Side-chain substitutions in an antibody against a UBC core domain

The target was a eukaryotic UBC core domain-containing protein, possibly one domain of it: MSACAVKRLAAELRGVERDPPPYITPRPLPSDILKWYFVIRGPKDTPYETGIYMGKLVFPEDYPFKPPAIYMCTPNGRFRTNVKLCLSMSDFHPETWNPVWSVSAVLTGLLSFMVGTEDTFGSIGTSEFEKIKMAKVWPIK

The starting binder was an antibody Fv: VH: QVQLQQSGADLVRPGASVKLSCTASGFTISGFGIHWVKQRPEQGLEWIGRINPRVGSIKYAPKFQDKATLTADTSSNTAYLQLSSLTSEDTAVYYCGRVGFFGSWGQGTTLTVSS VL: DIVMTQSQKLMSTSVGDRVSITCKASQIVSFVLAWYQQKPGQSPKPLIYLASRRHTGVPDRFTGSGSGTDFTLTINNVQSDDLADYFCLQDSQWPLTFGAGTKLELK

Folding the sequences together gives this model.
């Protein structure tokens, strides 16, 4: 039921405020707590340094028993934009989902994929130079 | 219950080939990079390569480019490491696993190459 | 290839001590650094990822720190169960590379 998901996500919002994921600031949409956006500040000493990257999480009504969908919105050279990413903590892989994982854990996992060398469905191959170039492209005002 | 079950110890002759297996339970290998690592007491841990079946991505460390072949069979949820032209330098314990957030490793397979 | 150097091959300690194991990368790896524990006859056990994040089930006495090229695994209040080999791994750049390891033993 969506009421269970709303209660869980309200608790997780307090958890994120207390122990935020590194480099990432998530926020629910004011109009729908089942939809969150997040902003990644490009980590120092990565090709993403200086970049600001936005993405979104879409939670199912039976969250946390089913995982969220994860999207990247800002061009980043690592993930395709505006398509569901095939991450093991996303709704693309419900068989690997652990209901005790929080929004913070999901986003930390995303960061691990972003900065590491792992490929996943939805990732793209670009050079380090192209990633650095995209990081300098200023996000929407 | 995430588990990676590797094939049993193997004794092979120099010049032969061997195919080591790694069967997953509790997750579907098609969604992950399955990494292979070689361990010898005096050389430590060496990364061989990674296969991600869904992405169709295979990467090898340059040292293993001509030694190792990574494959996977998604219907049996099993990844494979084939080693060719075996020499005594290939005597080692071989691990399969996932790295990073989902880090998990199999129990290892001991390969002995002996005349 | 990025060389991961663990300058201490063997460290002797006593139960209750605080131990710091270091790992230095030959090139910048940012914070994309993991730590593993390995006991004799066992596979490596993940301890830390992203330089400082503990894997599920890892005791609070294990902490990771550092970024760029210099990294430290700290074990507070060492227990006999912590006696093992400890390895770092970088996943910032292909190919992935491990440190040679540091063996922790009792005095």
């Amino acid at each position: 039921m969506s009421a269970c998901a709303v209660k869980r996500l309200a608790a997780e919002l307090r958890g994120v405020e207390r122990d935020p994921p590194p480099y990432i600031t998530p926020r629910p949409l004011p109009s729908d707590i089942l939809k969150w956006y997040f902003v990644i500040r490009g980590p120092k000493d990565t090709p993403y340094e200086t970049g600001i990257y936005m993405g979104k999480l879409v939670f199912p009504e039976d969250y946390p028993f089913k995982p969220p969908a994860i999207y990247m919105c800002t061009p980043n050279g690592r993930f395709r934009t505006n398509v569901k990413l095939c991450l093991s903590m996303s709704d693309f892989h419900p068989e690997t989902w652990n209901p005790v994982w929080s929004v913070s854990a999901v986003l930390t996992g995303l960061l691990s994929f972003m900065v590491g060398t792992e490929d996943t469905f939805g990732s793209i191959g670009t050079s380090e130079f192209e990633k650095i170039k995209m990081a300098k492209v200023w996000p929407i005002k | 219950q995430v588990q990676l079950q590797q094939s049993g110890a193997d004794l092979v002759r120099p010049g032969a080939s061997v195919k080591l297996s790694c069967t997953a339970s509790g997750f579907t290998i098609s969604g992950f990079g399955i990494h292979w690592v070689k361990q010898r007491p005096e050389q430590g841990l060496e990364w061989i390569g990674r296969i991600n079946p869904r992405v169709g991505s295979i990467k090898y460390a340059p040292k293993f480019q001509d030694k190792a072949t990574l494959t996977a069979d998604t219907s049996s949820n099993t990844a494979y490491l084939q080693l060719s032209s075996l020499t005594s330098e290939d005597t080692a314990v071989y691990y399969c696993g996932r790295v990073g957030f989902f880090g998990s490793w199999g129990q290892g397979t001991t390969l002995t190459v002996s005349s | 290839d990025i060389v991961m150097t663990q300058s201490q091959k063997l460290m002797s300690t006593s139960v209750g001590d605080r131990v710091s194991i270091t790992c230095k990368a030959s090139q910048i790896v940012s914070f994309v650094l993991a730590w593993y524990q390995q006991k004799p006859g066992q596979s490596p056990k993940p301890l830390i990822y992203l330089a400082s994040r503990r894997h599920t089930g890892v005791p609070d006495r294990f902490t990771g720190s550092g970024s760029g090229t210099d990294f430290t695994l700290t074990i507070n209040n060492v227990q006999s169960d912590d006696l093992a080999d400890y390895f770092c791994l970088q996943d910032s750049q292909w190919p992935l590379t491990f440190g040679a390891g540091t063996k922790l033993e009792l005095k």

HC and LC mark the binder's heavy and light chains, numbered sequentially rather than by an antibody scheme; residues with neither label belong to the target. Every structure and outcome here was computed, and none was measured.

The site combined a target helix, spanning roughly Ala105 to Val115, with neighbouring loops. HC Phe101 and HC Phe102 lay against Met89 and Trp101, while LC Phe31 rested among Tyr23, Pro43, Leu111 and Val115. Polar residues from both chains met the loop containing Thr117, Glu118 and Asp119.

Variant 1. The takeaway for HC Arg54Leu was that predicted binding held steady. The CDR-H2 arginine had leaned on target Phe92, whereas the shorter leucine found no lasting partner, and HC Ser57 stopped packing against Asp119. Those contacts apparently contributed little, and the starting design remained the running best.

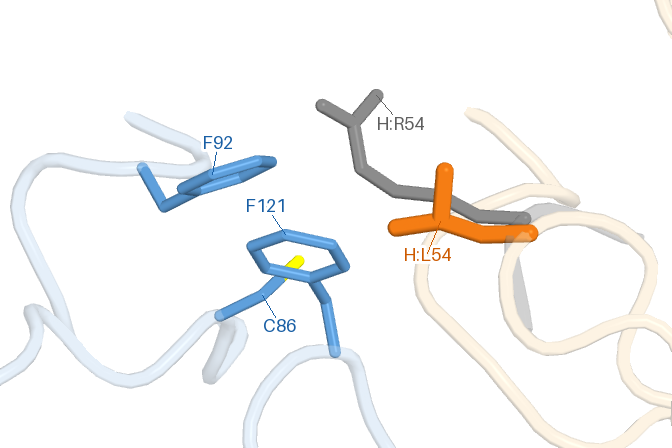
HC Arg54Leu, with the old side chain in gray, the new one in orange, and target Cys86, Phe92 and Phe121 in blue. Each close-up shows one of several predicted models, with close polar atoms joined by dashes; the description keeps to bonds found in a majority of the models.

Variant 2. With HC Phe32Trp in place, the binder was predicted to roughly match the running best. The CDR-H1 phenylalanine had touched target Ser88 and Thr96, but tryptophan kept only Ser88. HC Thr28 also lost its hydrogen bond to Glu95, and HC Phe101 its contact with Trp101. The larger ring brought no evident benefit and was not kept.

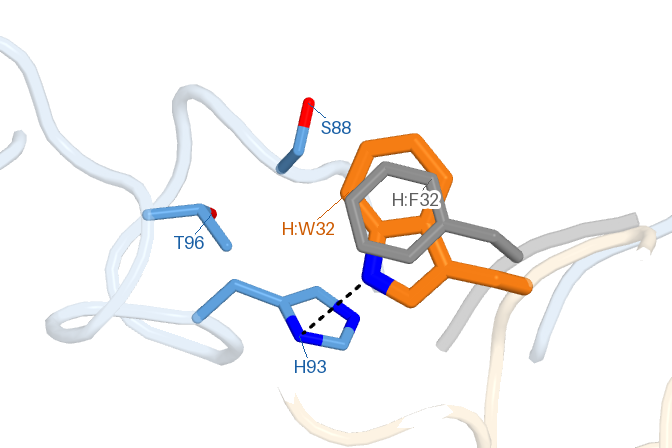
HC Phe32Trp beside target Ser88, His93 and Thr96.

Variant 3. The mutant combining HC Ser57Leu and LC Arg53Pro looked like a large step backward in predicted binding. HC Ser57 had hydrogen-bonded to target Asp119, and LC Arg53 had rested on Thr108. The variant could not be placed reliably, so its contacts were unknown. Leucine lacks serine's hydroxyl, and proline could have distorted CDR-L2; either might have been responsible. Both were dropped.

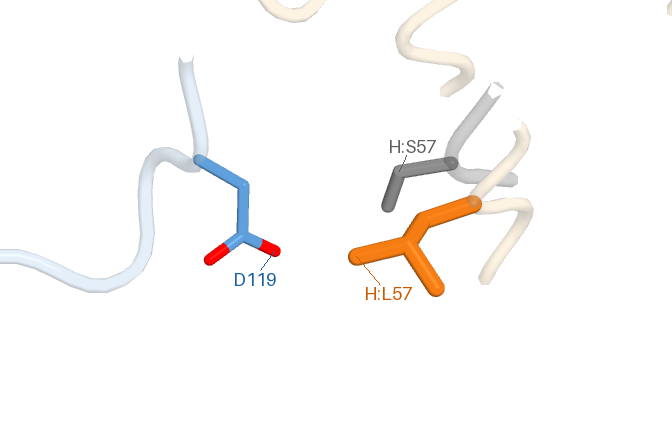
HC Ser57Leu beside target Asp119.

Variant 4. For HC Gly100Gln, binding was expected to rise. This CDR-H3 glycine had only grazed target Ser112, while glutamine reached Phe113. HC Phe32 gained contact with His93, although the HC Thr28 hydrogen bond to Glu95 disappeared, as did packing of HC His35 on Glu118 and HC Ser57 on Asp119. Filling unused space beside the helix plausibly outweighed those losses, and this became the running best.

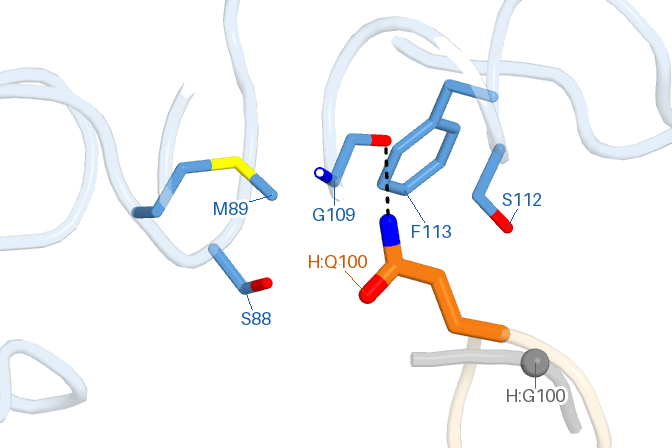
HC Gly100Gln among target Ser88, Met89, Gly109, Ser112 and Phe113.

Variant 5. The takeaway for HC Gly26Arg with HC Phe102Gly was that predicted binding improved. HC position 26 barely reached target Glu95 with either residue. HC Phe102, despite its initial contacts, had no stable partner in the running best, and its replacement just brushed Trp101. Next door, HC Phe101 gained a backbone hydrogen bond to Ser88, while HC Phe27 packed against Glu95 and HC Ser57 against Asp119. Removing an idle ring may have let CDR-H3 settle, though neither substitution was tested alone. Both were carried forward.

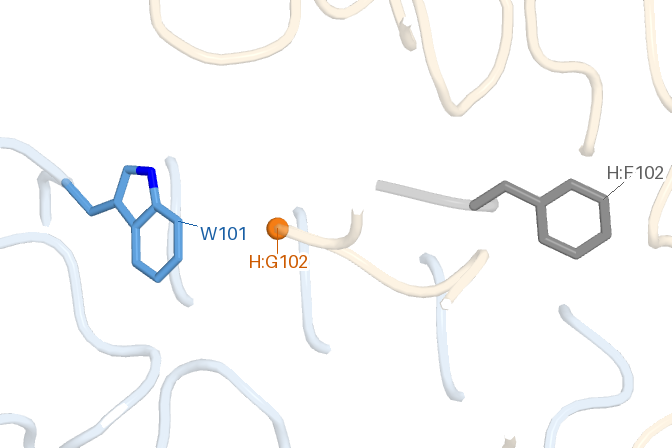
HC Phe102Gly near target Trp101, with the old binder superimposed on the new pose.

Variant 6. With HC Gly103Pro and LC Phe31Tyr in place, the binder was predicted to underperform the running best. HC position 103 made no lasting target contact before or after. At LC position 31, tyrosine retained Tyr23 but lost Pro43, Leu111 and Val115. Its hydroxyl may have suited that hydrophobic patch poorly, although proline could also have strained CDR-H3. Neither was kept.

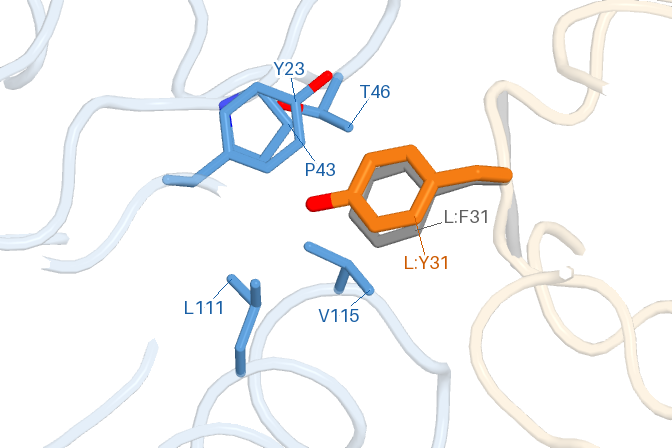
LC Phe31Tyr among target Tyr23, Pro43, Thr46, Leu111 and Val115.

Variant 7. The mutant carrying LC Phe31Met and LC Arg53Leu looked like an improvement in modelled binding. Methionine preserved the ring's contacts with target Tyr23, Pro43, Leu111 and Val115, while leucine kept Thr108 and added Pro22. Thr108 also gained a hydrogen bond from LC Tyr49 and packing from LC Leu50. In exchange, Asp119 lost its salt bridge with HC Arg50 and packing with HC Ser57, and LC Tyr49 left Ser112. A better nonpolar fit along the helix was a plausible explanation, with credit belonging to the pair. This became the running best.

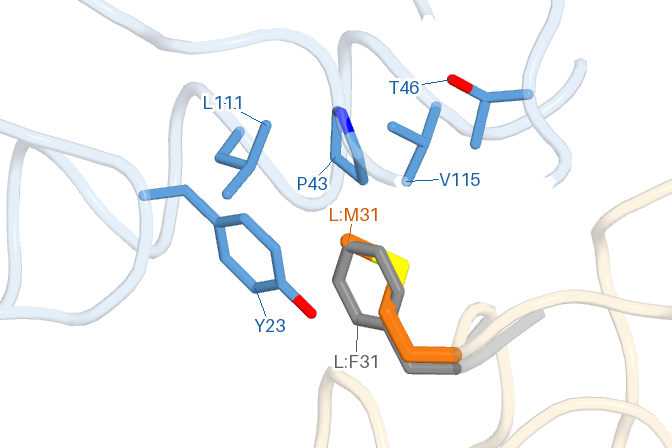
LC Phe31Met among target Tyr23, Pro43, Thr46, Leu111 and Val115.

Variant 8. For HC Arg98Asp with HC Gly102Asp, binding was expected to fall sharply. Both original residues had only skimmed the target, the arginine near Ser88 and Thr96, the glycine near Ser88 and Trp101. No dependable complex emerged, and such slight contacts did not explain why. Reversing one charge and adding another may have disrupted the shape of CDR-H3. The pair was discarded.

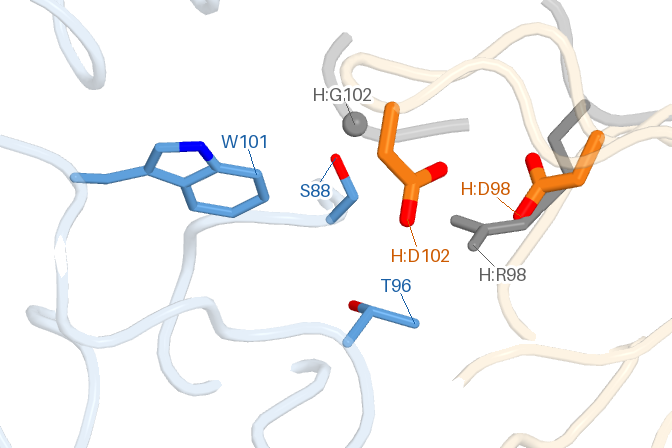
HC Arg98Asp and HC Gly102Asp overlaid on the earlier pose, near target Ser88, Thr96 and Trp101.

Variant 9. The takeaway for HC Gly102Tyr was that predicted binding deteriorated. Tyrosine packed against target Trp101, which glycine had hardly reached, and HC Arg50 recovered its salt bridge with Asp119. The contacts therefore did not account for the decline. Since glycine had also been on the favored side of the comparisons involving phenylalanine and aspartate, the loop may have needed its small size or backbone freedom. Glycine stayed.

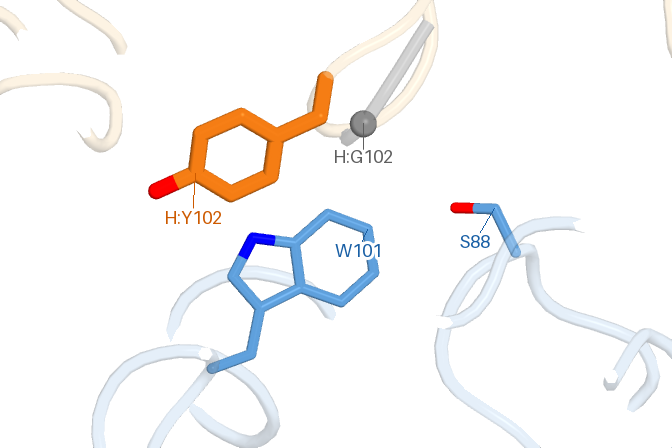
HC Gly102Tyr beside target Ser88 and Trp101.

Variant 10. With HC Arg26Lys and LC Asp91Leu in place, the binder fell short of the running best in predicted affinity. HC position 26 remained marginal to target Glu95. LC Asp91 had packed against Gly116 and hydrogen-bonded to both the backbone and side chain of Thr117, whereas leucine scarcely touched either residue. LC Trp94 gained contact with Thr117, but HC Arg50 lost its hydrogen bond there, and Glu118 lost a backbone hydrogen bond from HC Gly33 and packing from HC His35. Damage to this polar network seemed the likeliest cause, and neither substitution was retained.

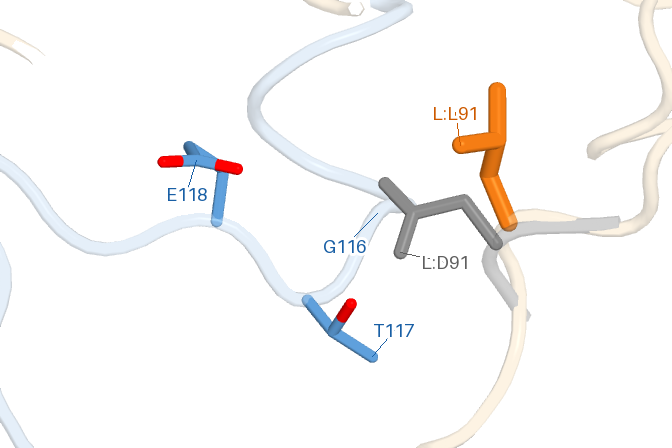
LC Asp91Leu beside target Gly116, Thr117 and Glu118.

Variant 11. The HC Phe27Tyr and LC Ser92Asp mutant looked like a major setback in the prediction. HC Phe27 had lain against target Glu95 and Thr96, while LC Ser92 lightly touched Val115 and Thr117. The new binding arrangement was too uncertain to reveal a cause. An added negative charge near an acidic target loop was one possibility, and a poorly accommodated tyrosine hydroxyl another. Both substitutions were set aside.

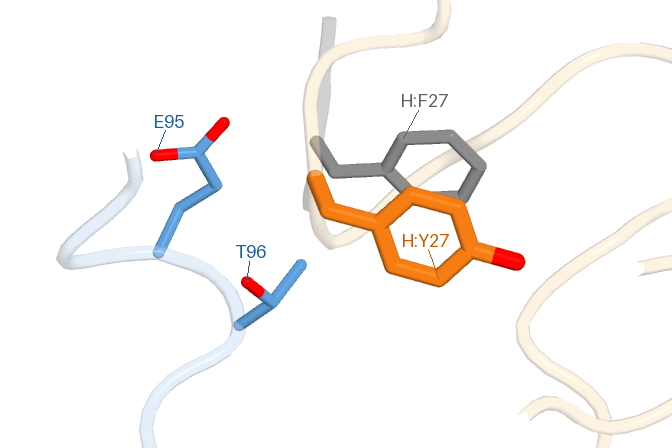
HC Phe27Tyr overlaid on the earlier pose, beside target Glu95 and Thr96.

Variant 12. For HC Gly33Lys with HC Arg50Asn, the model expected binding to drop steeply. The glycine backbone had hydrogen-bonded to target Glu118, while the arginine had packed against Glu118 and bonded to the Thr117 backbone. No trustworthy placement was found afterward. Lysine may have crowded the site despite its complementary charge, and asparagine may have been too short to replace arginine. The running best stood.

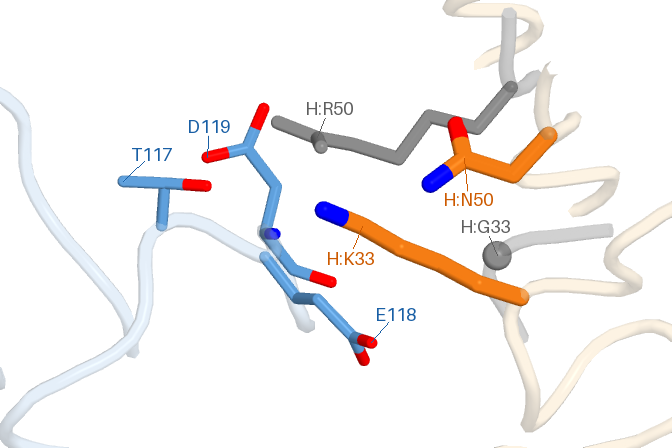
HC Gly33Lys and HC Arg50Asn beside target Thr117, Glu118 and Asp119.

Variant 13. The takeaway for HC Gly31Tyr with HC Ser57Asn was that computed binding stayed about level. Glycine had made only glancing contact with target Cys86, His93 and Thr120; tyrosine packed against Cys86, Phe92 and His93. Asparagine preserved serine's hydrogen bond to Asp119. The pair added contact without a net gain, for no obvious reason, and was not adopted.

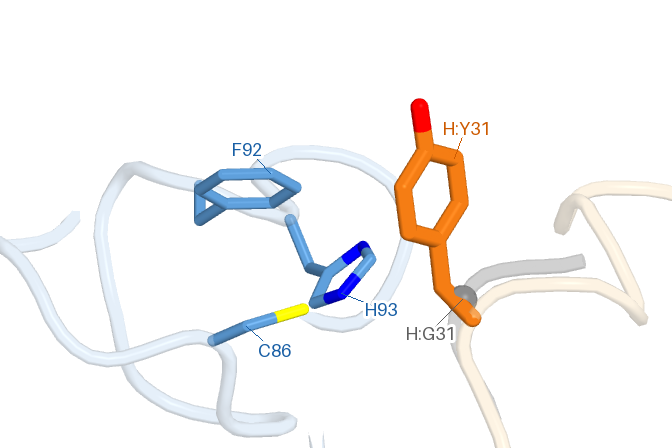
HC Gly31Tyr beside target Cys86, Phe92 and His93.

Variant 14. With LC Met31Tyr and LC Val32His in place, the binder was predicted to trail the running best by a wide margin. Methionine had contacted target Tyr23, Pro43, Leu111 and Val115, and valine had also touched Val115. The variant had no reliable bound structure. Two bulkier, more polar side chains probably fitted this nonpolar surface badly, although their effects could not be separated. Neither was kept.

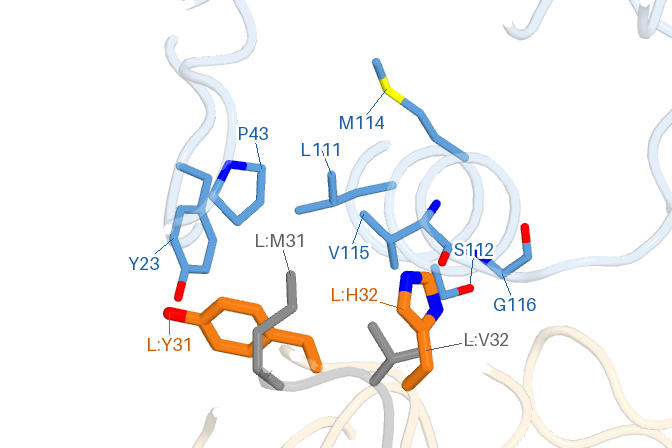
LC Met31Tyr and LC Val32His overlaid on the earlier pose, near target Tyr23, Pro43, Leu111 and Val115.

The best design overall was variant 7, which carried HC Gly26Arg, HC Gly100Gln, HC Phe102Gly, LC Phe31Met and LC Arg53Leu. Its predicted binding was far better than that of the start, and its interface was modelled with confidence.

Its sequence was: VH: QVQLQQSGADLVRPGASVKLSCTASRFTISGFGIHWVKQRPEQGLEWIGRINPRVGSIKYAPKFQDKATLTADTSSNTAYLQLSSLTSEDTAVYYCGRVQFGGSWGQGTTLTVSS VL: DIVMTQSQKLMSTSVGDRVSITCKASQIVSMVLAWYQQKPGQSPKPLIYLASLRHTGVPDRFTGSGSGTDFTLTINNVQSDDLADYFCLQDSQWPLTFGAGTKLELK

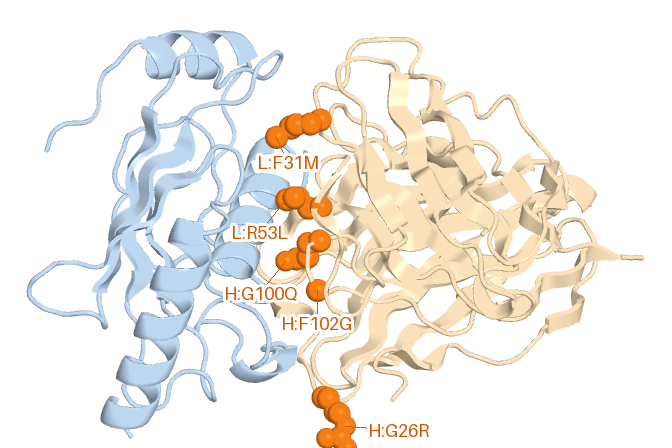
The whole final complex, with the target in pale blue, the binder in pale orange, and side chains that differ from the start as orange spheres.

Along the target helix and its neighbouring loops, the predictions favored largely nonpolar packing. HC Phe101 covered Met89, Trp101, Ala105 and Gly109, while LC Met31 and LC Val32 occupied the patch around Val115. LC Tyr49, LC Leu50 and LC Leu53 gathered around Thr108, and HC Phe27 and HC Phe32 placed aromatic rings against Thr96. In CDR-H3, the preference was for glycine at HC position 102 and glutamine at HC position 100, which in the final model both touched Phe113 and hydrogen-bonded to Glu118.

At the loop from Thr117 to Asp119, the predictions favored keeping hydrogen-bond partners: LC Asp91, HC His35, HC Arg50, HC Asn52, the backbone of HC Gly33, and a small polar residue at HC position 57. The changes to avoid, mostly inferred from paired substitutions, were hydrophobic or crowding replacements in that network, tyrosine at LC position 31, bulk at HC position 102, and the prolines and aspartates tried in the binding loops. Extra contact alone did not reliably improve predicted binding.